# Fitting a nanobody to an acidic, greasy face of acyl carrier protein

Q: What chemical problem does this site pose?

A: The target is an acyl carrier protein from Alphaproteobacteria, from the family of small proteins that carry growing acyl chains during fatty acid synthesis. The site mixes two kinds of surface. Its helices offer greasy or aromatic side chains next to acidic ones, and a neighbouring loop adds more acid. A binder has to cover the greasy part without leaving the charged and polar groups poorly matched.

The target's sequence: MTGRTTVIDIANGVREVIEYHLGAAKAGMTEDARLTDLGADSIDLYELVMSLEEKFNINIDDRDAQRLTTVGDTIEFIKSRLS

The binder is a nanobody, a single antibody domain that makes contact mainly through its CDR loops. Residues are numbered sequentially along each chain as shown.

The starting binder's sequence: EVQLLESGGGLVQPGGSLRLSCAASGRSISDYNIGWFRQAPGKGREFVATITQLGLFTYYGDSVKGRFTISRDNSKNTAYLQMNSLRAEDTAVYYCAAAGGGLAGLPLPERYDYWGQGTQVTVSS

Predicted starting complex, target first:
Amino acid sequence: MTGRTTVIDIANGVREVIEYHLGAAKAGMTEDARLTDLGADSIDLYELVMSLEEKFNINIDDRDAQRLTTVGDTIEFIKSRLS
Amino acid sequence: EVQLLESGGGLVQPGGSLRLSCAASGRSISDYNIGWFRQAPGKGREFVATITQLGLFTYYGDSVKGRFTISRDNSKNTAYLQMNSLRAEDTAVYYCAAAGGGLAGLPLPERYDYWGQGTQVTVSS
Repeated sequence: MTGRTTVIDIANGVREVIEYHLGAAKAGMTEDARLTDLGADSIDLYELVMSLEEKFNINIDDRDAQRLTTVGDTIEFIKSRLS
Repeated sequence: EVQLLESGGGLVQPGGSLRLSCAASGRSISDYNIGWFRQAPGKGREFVATITQLGLFTYYGDSVKGRFTISRDNSKNTAYLQMNSLRAEDTAVYYCAAAGGGLAGLPLPERYDYWGQGTQVTVSS
């Protein structure tokens, strides 16, 4: 359960951060949902990435941030940095 | 080690414009997030602006938002601060600084490992 619970916690944690910063309803946060379609402008994206770094205690640079197009992209990125 | 050298400071009238340059040497600026800070006499360093390694994000201090624009040209190993609508309270020594790593804490001066010597900007009627 530990490994599975950690993966579930990552996905939930990412969605909570997105909901907090963008105000998006969880029903609209499918894995293919684009962060820009959920209402993110440039300042929102900066603050979102900053919150993810703090929550998960990782570094996300510009090159990494370019890969964070969708909710799913973001979850997979965080999972890869924590494995 | 990256070395940073600011230029473009000077005396300007209120409402005027200046463009500061931050030329890097020793290392490619593309490895760094770049920040501009300023320090007026008797005050601490104030965050002005930051631009991330590829320019994906920019962030500005409240006192300069809408008037200043940070940019970078990685092919020229240089970052810039365009300062428009200058006011007397913009008078300060302006420093550029470089930080590797992620995006957290970039408004904080302690996040930056490398600093230029500064260039004086004086806004006076």

Q: Where do the two proteins meet at the start?

A: On the target, Leu45, Tyr46, Val49, Met50 and Ala65 form the greasier part, while Glu53, Glu54, Asp61 and Asp62 bring negative charge and Arg63 positive charge. The binder's CDR2 gathers around Asp62 and reaches Tyr46, and its CDR3 lies along Tyr46, Val49 and Glu53. All structures and outcomes here are computed by a model that scores the interface; none is measured in a laboratory.

## 1. L56R

Q: The binder's Leu56, in CDR2, makes a backbone hydrogen bond to the target's Asp62 and rests its side chain against Asp62, Ala65 and Gln66. What happens when it becomes arginine?

A: This substitution is predicted to be harmful, and the baseline stays as it is. The model does not place Arg56 with confidence, so the contacts cannot explain the result. One inference is that a long, charged side chain suits the ground beside Ala65 less well than a greasy one.

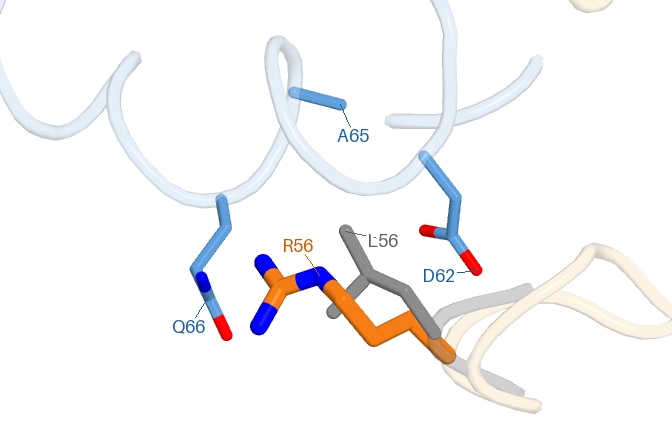
Close-up of L56R, with the old side chain in gray, the new one in orange and the target's Asp62, Ala65 and Gln66 in blue. Here and below, any dashes link polar atoms that lie close in one sampled model; the text goes by what most predictions agree on, which may be fewer bonds.

## 2. Y59I with A104L

Q: Two binder residues change together. Tyr59, in CDR2, packs against the target's Tyr46; Ala104, in CDR3, touches Glu53 and makes a backbone hydrogen bond to it. What do isoleucine at 59 and leucine at 104 do?

A: The pair scores above the baseline and becomes the new one. Ile59 still packs on Tyr46. Leu104 keeps the backbone hydrogen bond to Glu53, and its side chain now meets Met50 and Glu54. The larger, greasy leucine probably gains from Met50, but the two substitutions are not separated, so neither can claim the improvement.

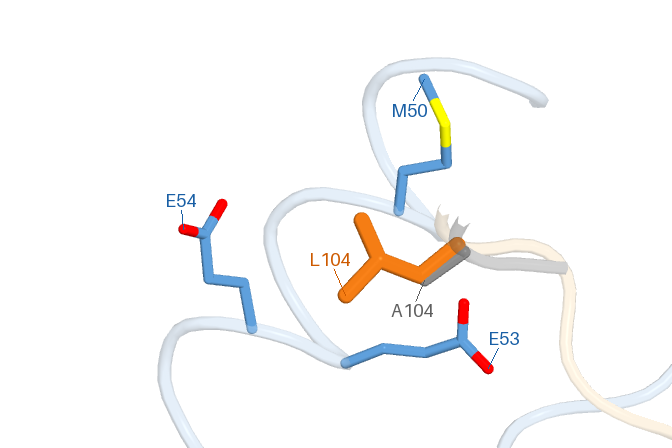
Close-up of A104L, with the target's Met50, Glu53 and Glu54.

## 3. L54A

Q: The binder's Leu54, in CDR2, lays its side chain on the target's Asp62 and Arg63, while its backbone hydrogen-bonds to Asp62. What if the side chain is cut back to alanine?

A: The change is predicted to be harmless: the score is about level, and the baseline is kept. Ala54 holds the backbone hydrogen bond but loses the side-chain packing, while the binder's Phe57 picks up a contact with Asp62. The likely reading is that leucine's bulk earns little here, beside two charged residues.

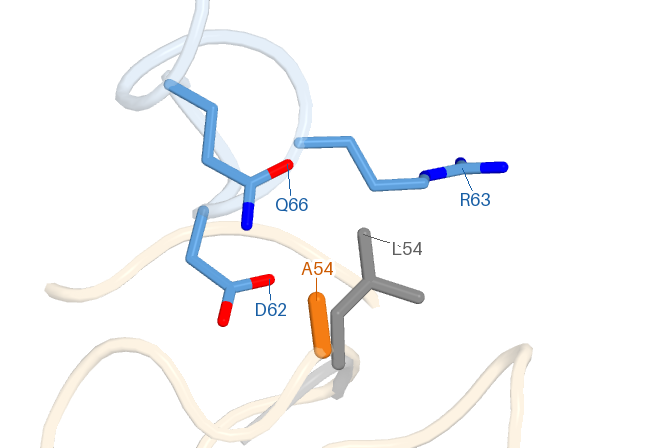
Close-up of L54A, with the target's Asp62, Arg63 and Gln66.

## 4. G55V with G105S

Q: Gly55, in the binder's CDR2, gives a backbone hydrogen bond to the target's Asp62. Gly105, in CDR3, has only slight contact with Met50. What follows when they become valine and serine?

A: Together they are predicted to destabilize the complex badly, so the baseline does not move. Neither new residue is placed with confidence, and the damage cannot be assigned to one of them. Both substitutions add a side chain where there was none, and a plausible inference is that at least one of these spots lacks room for it.

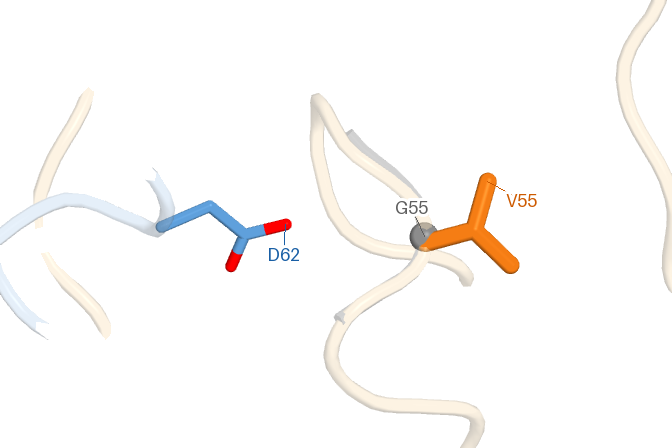
Close-up of G55V, with the target's Asp62.

## 5. G101A with L103I

Q: In the binder's CDR3, Gly101 lies lightly against the target's Asn59 and Asp61. Leu103 packs on Tyr46 and Val49 and makes backbone hydrogen bonds to Tyr46 and Glu53. How do alanine at 101 and isoleucine at 103 fare?

A: The double substitution scores below the baseline, which therefore stands. The model gives no trustworthy position for either new side chain, so the contacts leave the loss unexplained. Isoleucine is as greasy as leucine, which means lost greasiness at 103 is not the cause; the added bulk at 101 may matter, but nothing here isolates it.

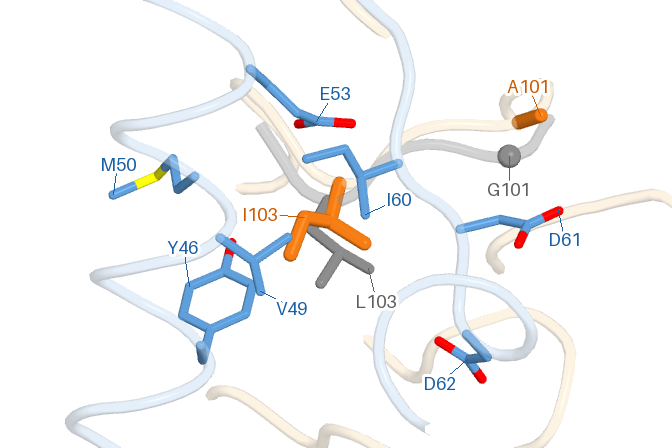
Close-up of L103I and G101A, with the target's Tyr46, Val49, Met50, Glu53, Ile60, Asp61 and Asp62.

## 6. F57L

Q: The binder's Phe57, in CDR2, packs on the target's Leu45, Tyr46 and Ala65. Can leucine do the same job?

A: In this setting the substitution is predicted to be harmless, scoring about level, and the baseline keeps Phe57. Leu57 touches only Tyr46. Elsewhere, the binder's Gly55 loses its hydrogen bond to Asp62, Leu56 leaves Ala65 and Ile59 leaves Tyr46, while Leu103 gains Met50. So many losses would suggest a worse score, and the contacts do not explain why it holds.

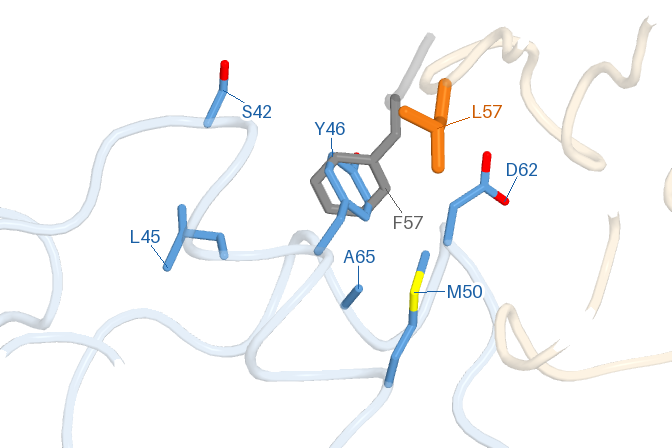
Close-up of F57L, with the target's Ser42, Leu45, Tyr46, Met50, Asp62 and Ala65.

## 7. Q53M with L103V

Q: The binder's Gln53, in CDR2, offers a backbone hydrogen bond to the target's Asp62. Leu103, in CDR3, packs on Tyr46 and Val49, with backbone hydrogen bonds to Tyr46 and Glu53. What do methionine at 53 and valine at 103 bring?

A: The pair is predicted to be helpful and becomes the baseline. Met53 now packs on Asp61, giving up its hydrogen bond to Asp62. Val103 reaches Met50 as well as Tyr46 and Val49, and keeps the backbone bond to Glu53 but not the one to Tyr46. The binder's Asp31, in CDR1, also forms a salt bridge with Arg63, a sound match of opposite charges. Which substitution matters more is not resolved.

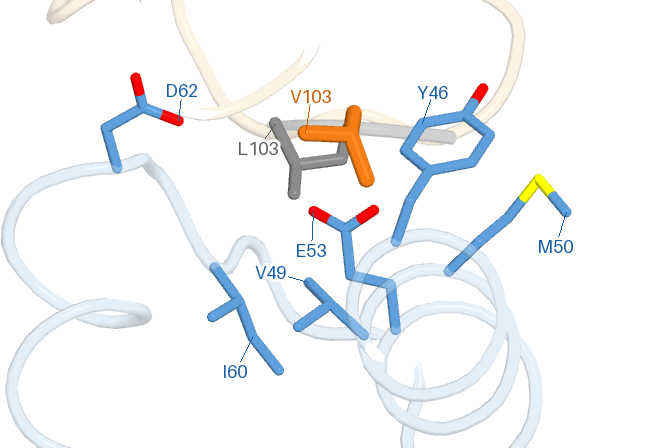
Close-up of L103V, with the target's Tyr46, Val49, Met50, Glu53, Ile60 and Asp62.

## 8. L56R on the current baseline

Q: Leu56 of the binder now packs on the target's Asp62 and Ala65 and still makes its backbone hydrogen bond to Asp62. Does arginine behave differently in this setting?

A: It scores far below the baseline, which is retained. This time Arg56 is placed: it keeps the backbone hydrogen bond and the contact with Asp62, but swaps Ala65 for Gln66. The binder's Thr52 also gains packing on Asp62. Arginine's positive charge lies near a negative one, yet that does not rescue the score; probably the greasy contact with Ala65 is worth more here.

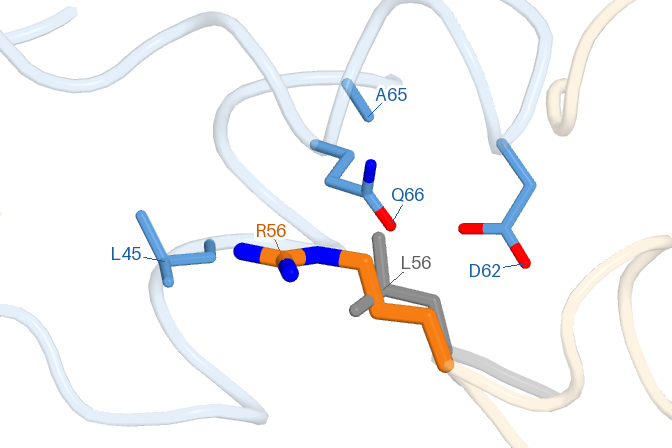
Close-up of L56R, with the target's Leu45, Asp62, Ala65 and Gln66.

## 9. M53F with L104G

Q: Met53, in the binder's CDR2, packs on the target's Asp61. Leu104, in CDR3, covers Met50, Glu53 and Glu54 and holds a backbone hydrogen bond to Glu53. What if they become phenylalanine and glycine?

A: The combination is predicted to be harmful, so the baseline is unchanged. Phe53 touches more than methionine did: Asp61, Asp62 and Arg63, plus a backbone hydrogen bond to Asp62. Gly104 keeps only its backbone bond to Glu53. The binder's Val103 gains backbone hydrogen bonds to Tyr46 and Ile60 but leaves Met50. The loss of leucine's greasy side chain is a likely cause, though the pairing prevents proof.

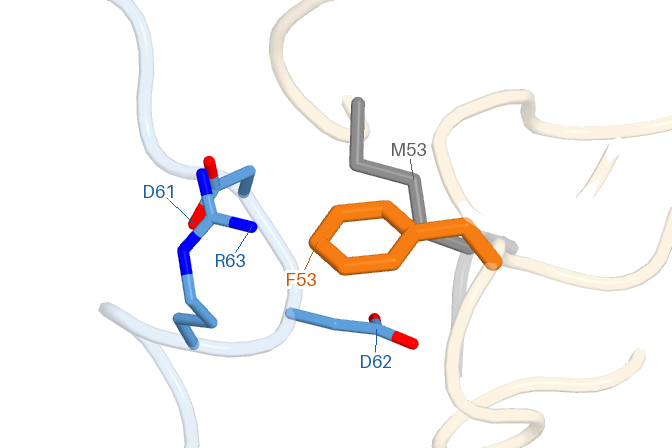
Close-up of M53F, with the target's Asp61, Asp62 and Arg63.

## 10. F57V with G102D

Q: The binder's Phe57 packs on the target's Leu45 and Tyr46, and Gly102, in CDR3, grazes Glu53, Asn59, Ile60 and Asp61. What do valine and aspartate do in their places?

A: The complex is predicted to be strongly destabilized, and the baseline remains. Neither new residue has a reliable position, and the two effects cannot be separated. Two inferences are open: valine is smaller than phenylalanine, and aspartate brings negative charge close to the target's own Glu53 and Asp61.

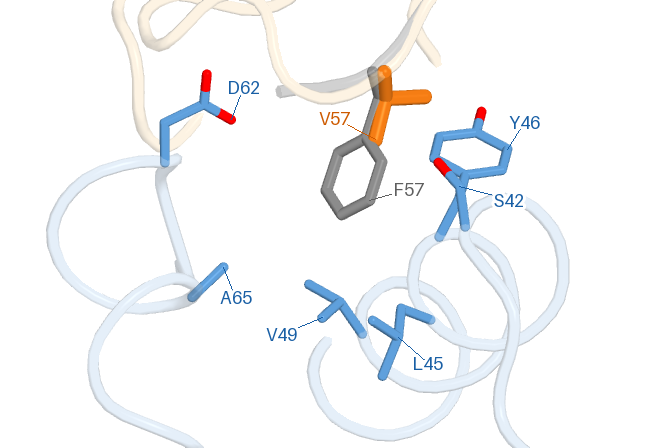
Close-up of F57V, the variant laid onto the earlier design's pose, with the target's Ser42, Leu45, Tyr46, Val49, Asp62 and Ala65.

## 11. L56T with F57M

Q: Two CDR2 neighbours change at once. The binder's Leu56 packs on the target's Asp62 and Ala65 with a backbone hydrogen bond to Asp62, and Phe57 packs on Leu45 and Tyr46. How do threonine and methionine serve instead?

A: They score far below the baseline, which carries on unaltered. The model is unsure where either side chain goes, so the contacts give no account of the drop. Threonine is smaller and more polar than leucine, and methionine lacks an aromatic ring; either change, or both, could be responsible.

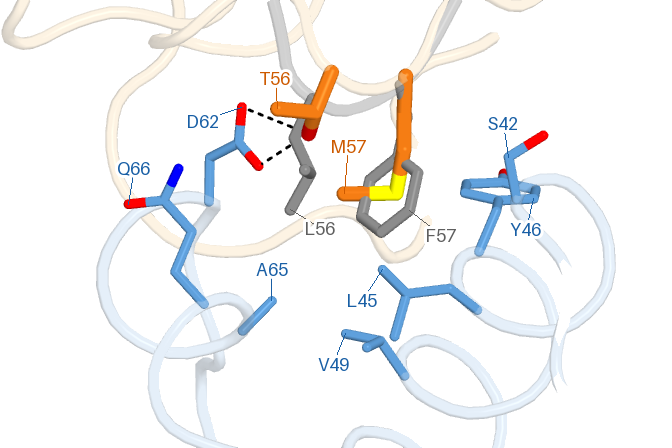
Close-up of F57M and L56T, with the target's Ser42, Leu45, Tyr46, Val49, Asp62, Ala65 and Gln66.

## 12. L56I

Q: The binder's Leu56 still packs on the target's Asp62 and Ala65, with its backbone bonded to Asp62. Is isoleucine, equally greasy and of equal size, an even swap?

A: No: it is predicted to be harmful, and leucine stays in the baseline. Ile56 keeps the backbone hydrogen bond and the packing on Asp62, but trades Ala65 for Gln66. Since size and greasiness match, the difference presumably comes from the side chain's branching, which may favour the polar neighbour over the greasy one.

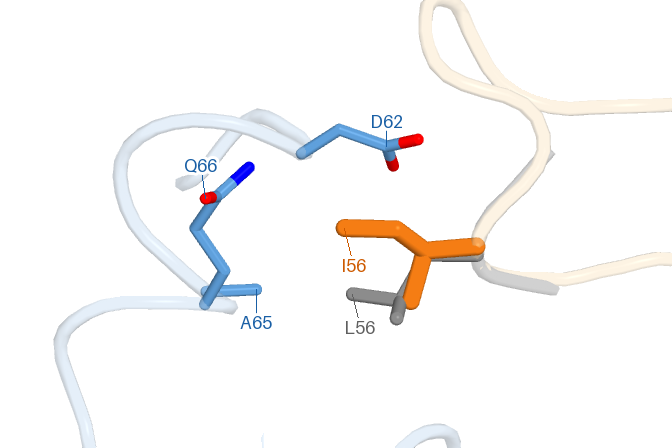
Close-up of L56I, with the target's Asp62, Ala65 and Gln66.

## 13. F57I

Q: Phe57 in the binder packs on the target's Leu45 and Tyr46. What does isoleucine, tested alone, do here?

A: It scores far below the baseline, so phenylalanine remains. Ile57 keeps Tyr46 but gives up Leu45, which the binder's Leu56 then touches. Losing a broad aromatic side chain is a reasonable explanation, with one caution: leucine scored level here on an earlier baseline, so the cost may depend on the residue's shape or its surroundings.

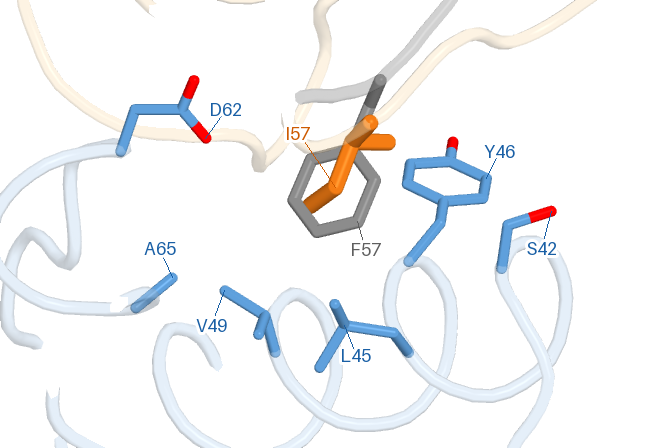
Close-up of F57I, with the target's Ser42, Leu45, Tyr46, Val49, Asp62 and Ala65.

## 14. F57W

Q: The same Phe57, against the target's Leu45 and Tyr46, now becomes tryptophan. What does a larger aromatic residue do?

A: It is predicted to stabilize the complex, and the baseline now carries Trp57. The new side chain packs on Leu45, Tyr46, Val49 and Ala65 and hydrogen-bonds to Ser42, including its backbone. In exchange, the binder's Leu56 leaves Ala65 and Val103 leaves Met50. Tryptophan is both large and able to hydrogen-bond, which likely suits a greasy patch with a polar serine at hand.

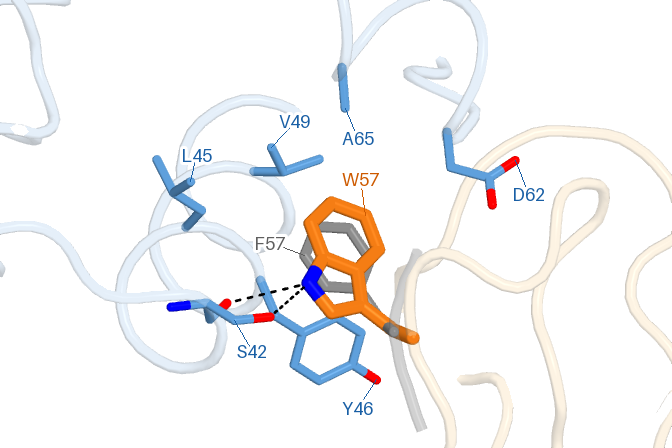
Close-up of F57W, with the target's Ser42, Leu45, Tyr46, Val49, Asp62 and Ala65.

## 15. L54I

Q: The binder's Leu54 packs on the target's Asp62 and Arg63 and makes a backbone hydrogen bond to Asp62. What does isoleucine change?

A: This substitution scores above the baseline and replaces it. Ile54 keeps every one of those contacts and adds Gln66. The extra contact may help, but leucine and isoleucine are alike in size and greasiness, so the reason remains tentative.

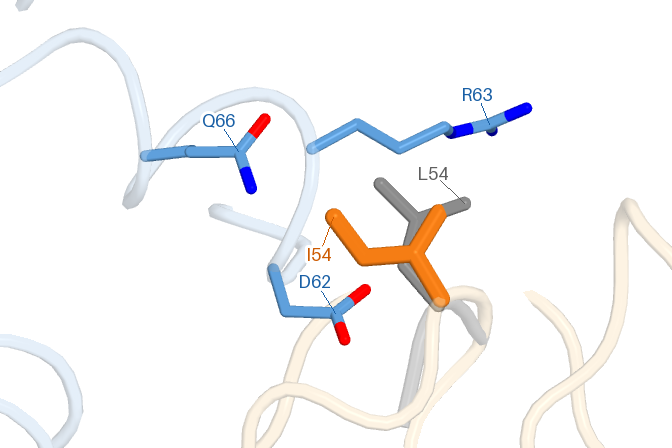
Close-up of L54I, with the target's Asp62, Arg63 and Gln66.

## 16. W57L

Q: Trp57 of the binder packs on the target's Leu45, Tyr46, Val49, Asp62 and Ala65 and hydrogen-bonds to Ser42. What does leucine do in its place?

A: The substitution is predicted to be very harmful, and the baseline keeps tryptophan. Leu57 touches only Tyr46, and the hydrogen bonds to Ser42 disappear. The binder's Ile59 and Val103 also lose Tyr46, while Leu56 gains Gln66. A smaller side chain that cannot hydrogen-bond plausibly gives up most of what tryptophan supplies.

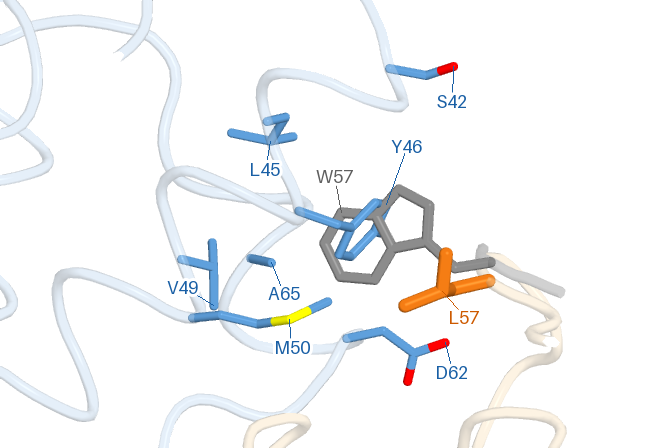
Close-up of W57L, with the target's Ser42, Leu45, Tyr46, Val49, Met50, Asp62 and Ala65.

## The resulting design

Q: Which design is best overall?

A: It is the baseline set at step 15, carrying Y59I, A104L, Q53M, L103V, F57W and L54I. It scores far above the starting design, and its interface is modelled with confidence.

The best design's sequence: EVQLLESGGGLVQPGGSLRLSCAASGRSISDYNIGWFRQAPGKGREFVATITMIGLWTIYGDSVKGRFTISRDNSKNTAYLQMNSLRAEDTAVYYCAAAGGGVLGLPLPERYDYWGQGTQVTVSS

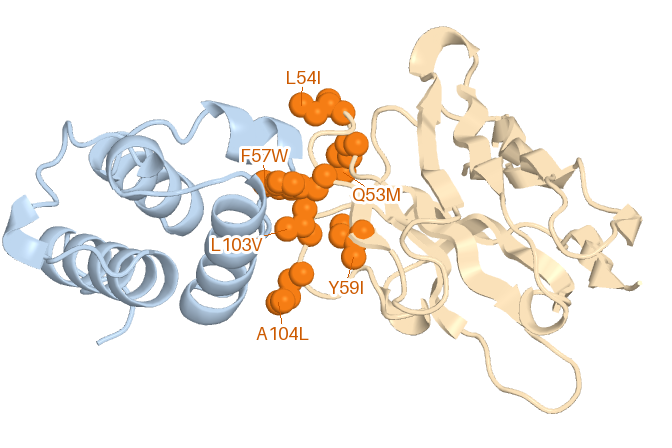
The whole final complex, with the target in pale blue, the binder in pale orange and the side chains that differ from the start as orange spheres.

## What this target wants from a binder

Q: Which binder positions carry the interface, and what does each need?

A: The predictions favor a large aromatic residue at 57, above all tryptophan, which covers the target's Leu45, Tyr46, Val49 and Ala65 and hydrogen-bonds to Ser42. At 56 they favor leucine: arginine and isoleucine each score lower alone, and threonine does so alongside another change. At 54, isoleucine is preferred, while leucine and alanine score alike. Around these positions, CDR2 backbone hydrogen bonds to Asp62 recur, and Thr52 adds one from its side chain.

Q: What about the less certain positions?

A: Greasy residues at 53, 59, 103 and 104 belong to the best design, but each arrived in a pair, so their separate worth is unknown. Leucine at 104 has the clearest contact, with Met50. Asp31 offers a charge match to Arg63.

Q: What is best avoided?

A: The predictions disfavor arginine at 56 and, once tryptophan is in place, a small aliphatic residue at 57. They also advise caution with side chains added at glycines 55, 101, 102 and 105, and with new negative charge near Glu53 and Asp61, although those cases were only tested in combination.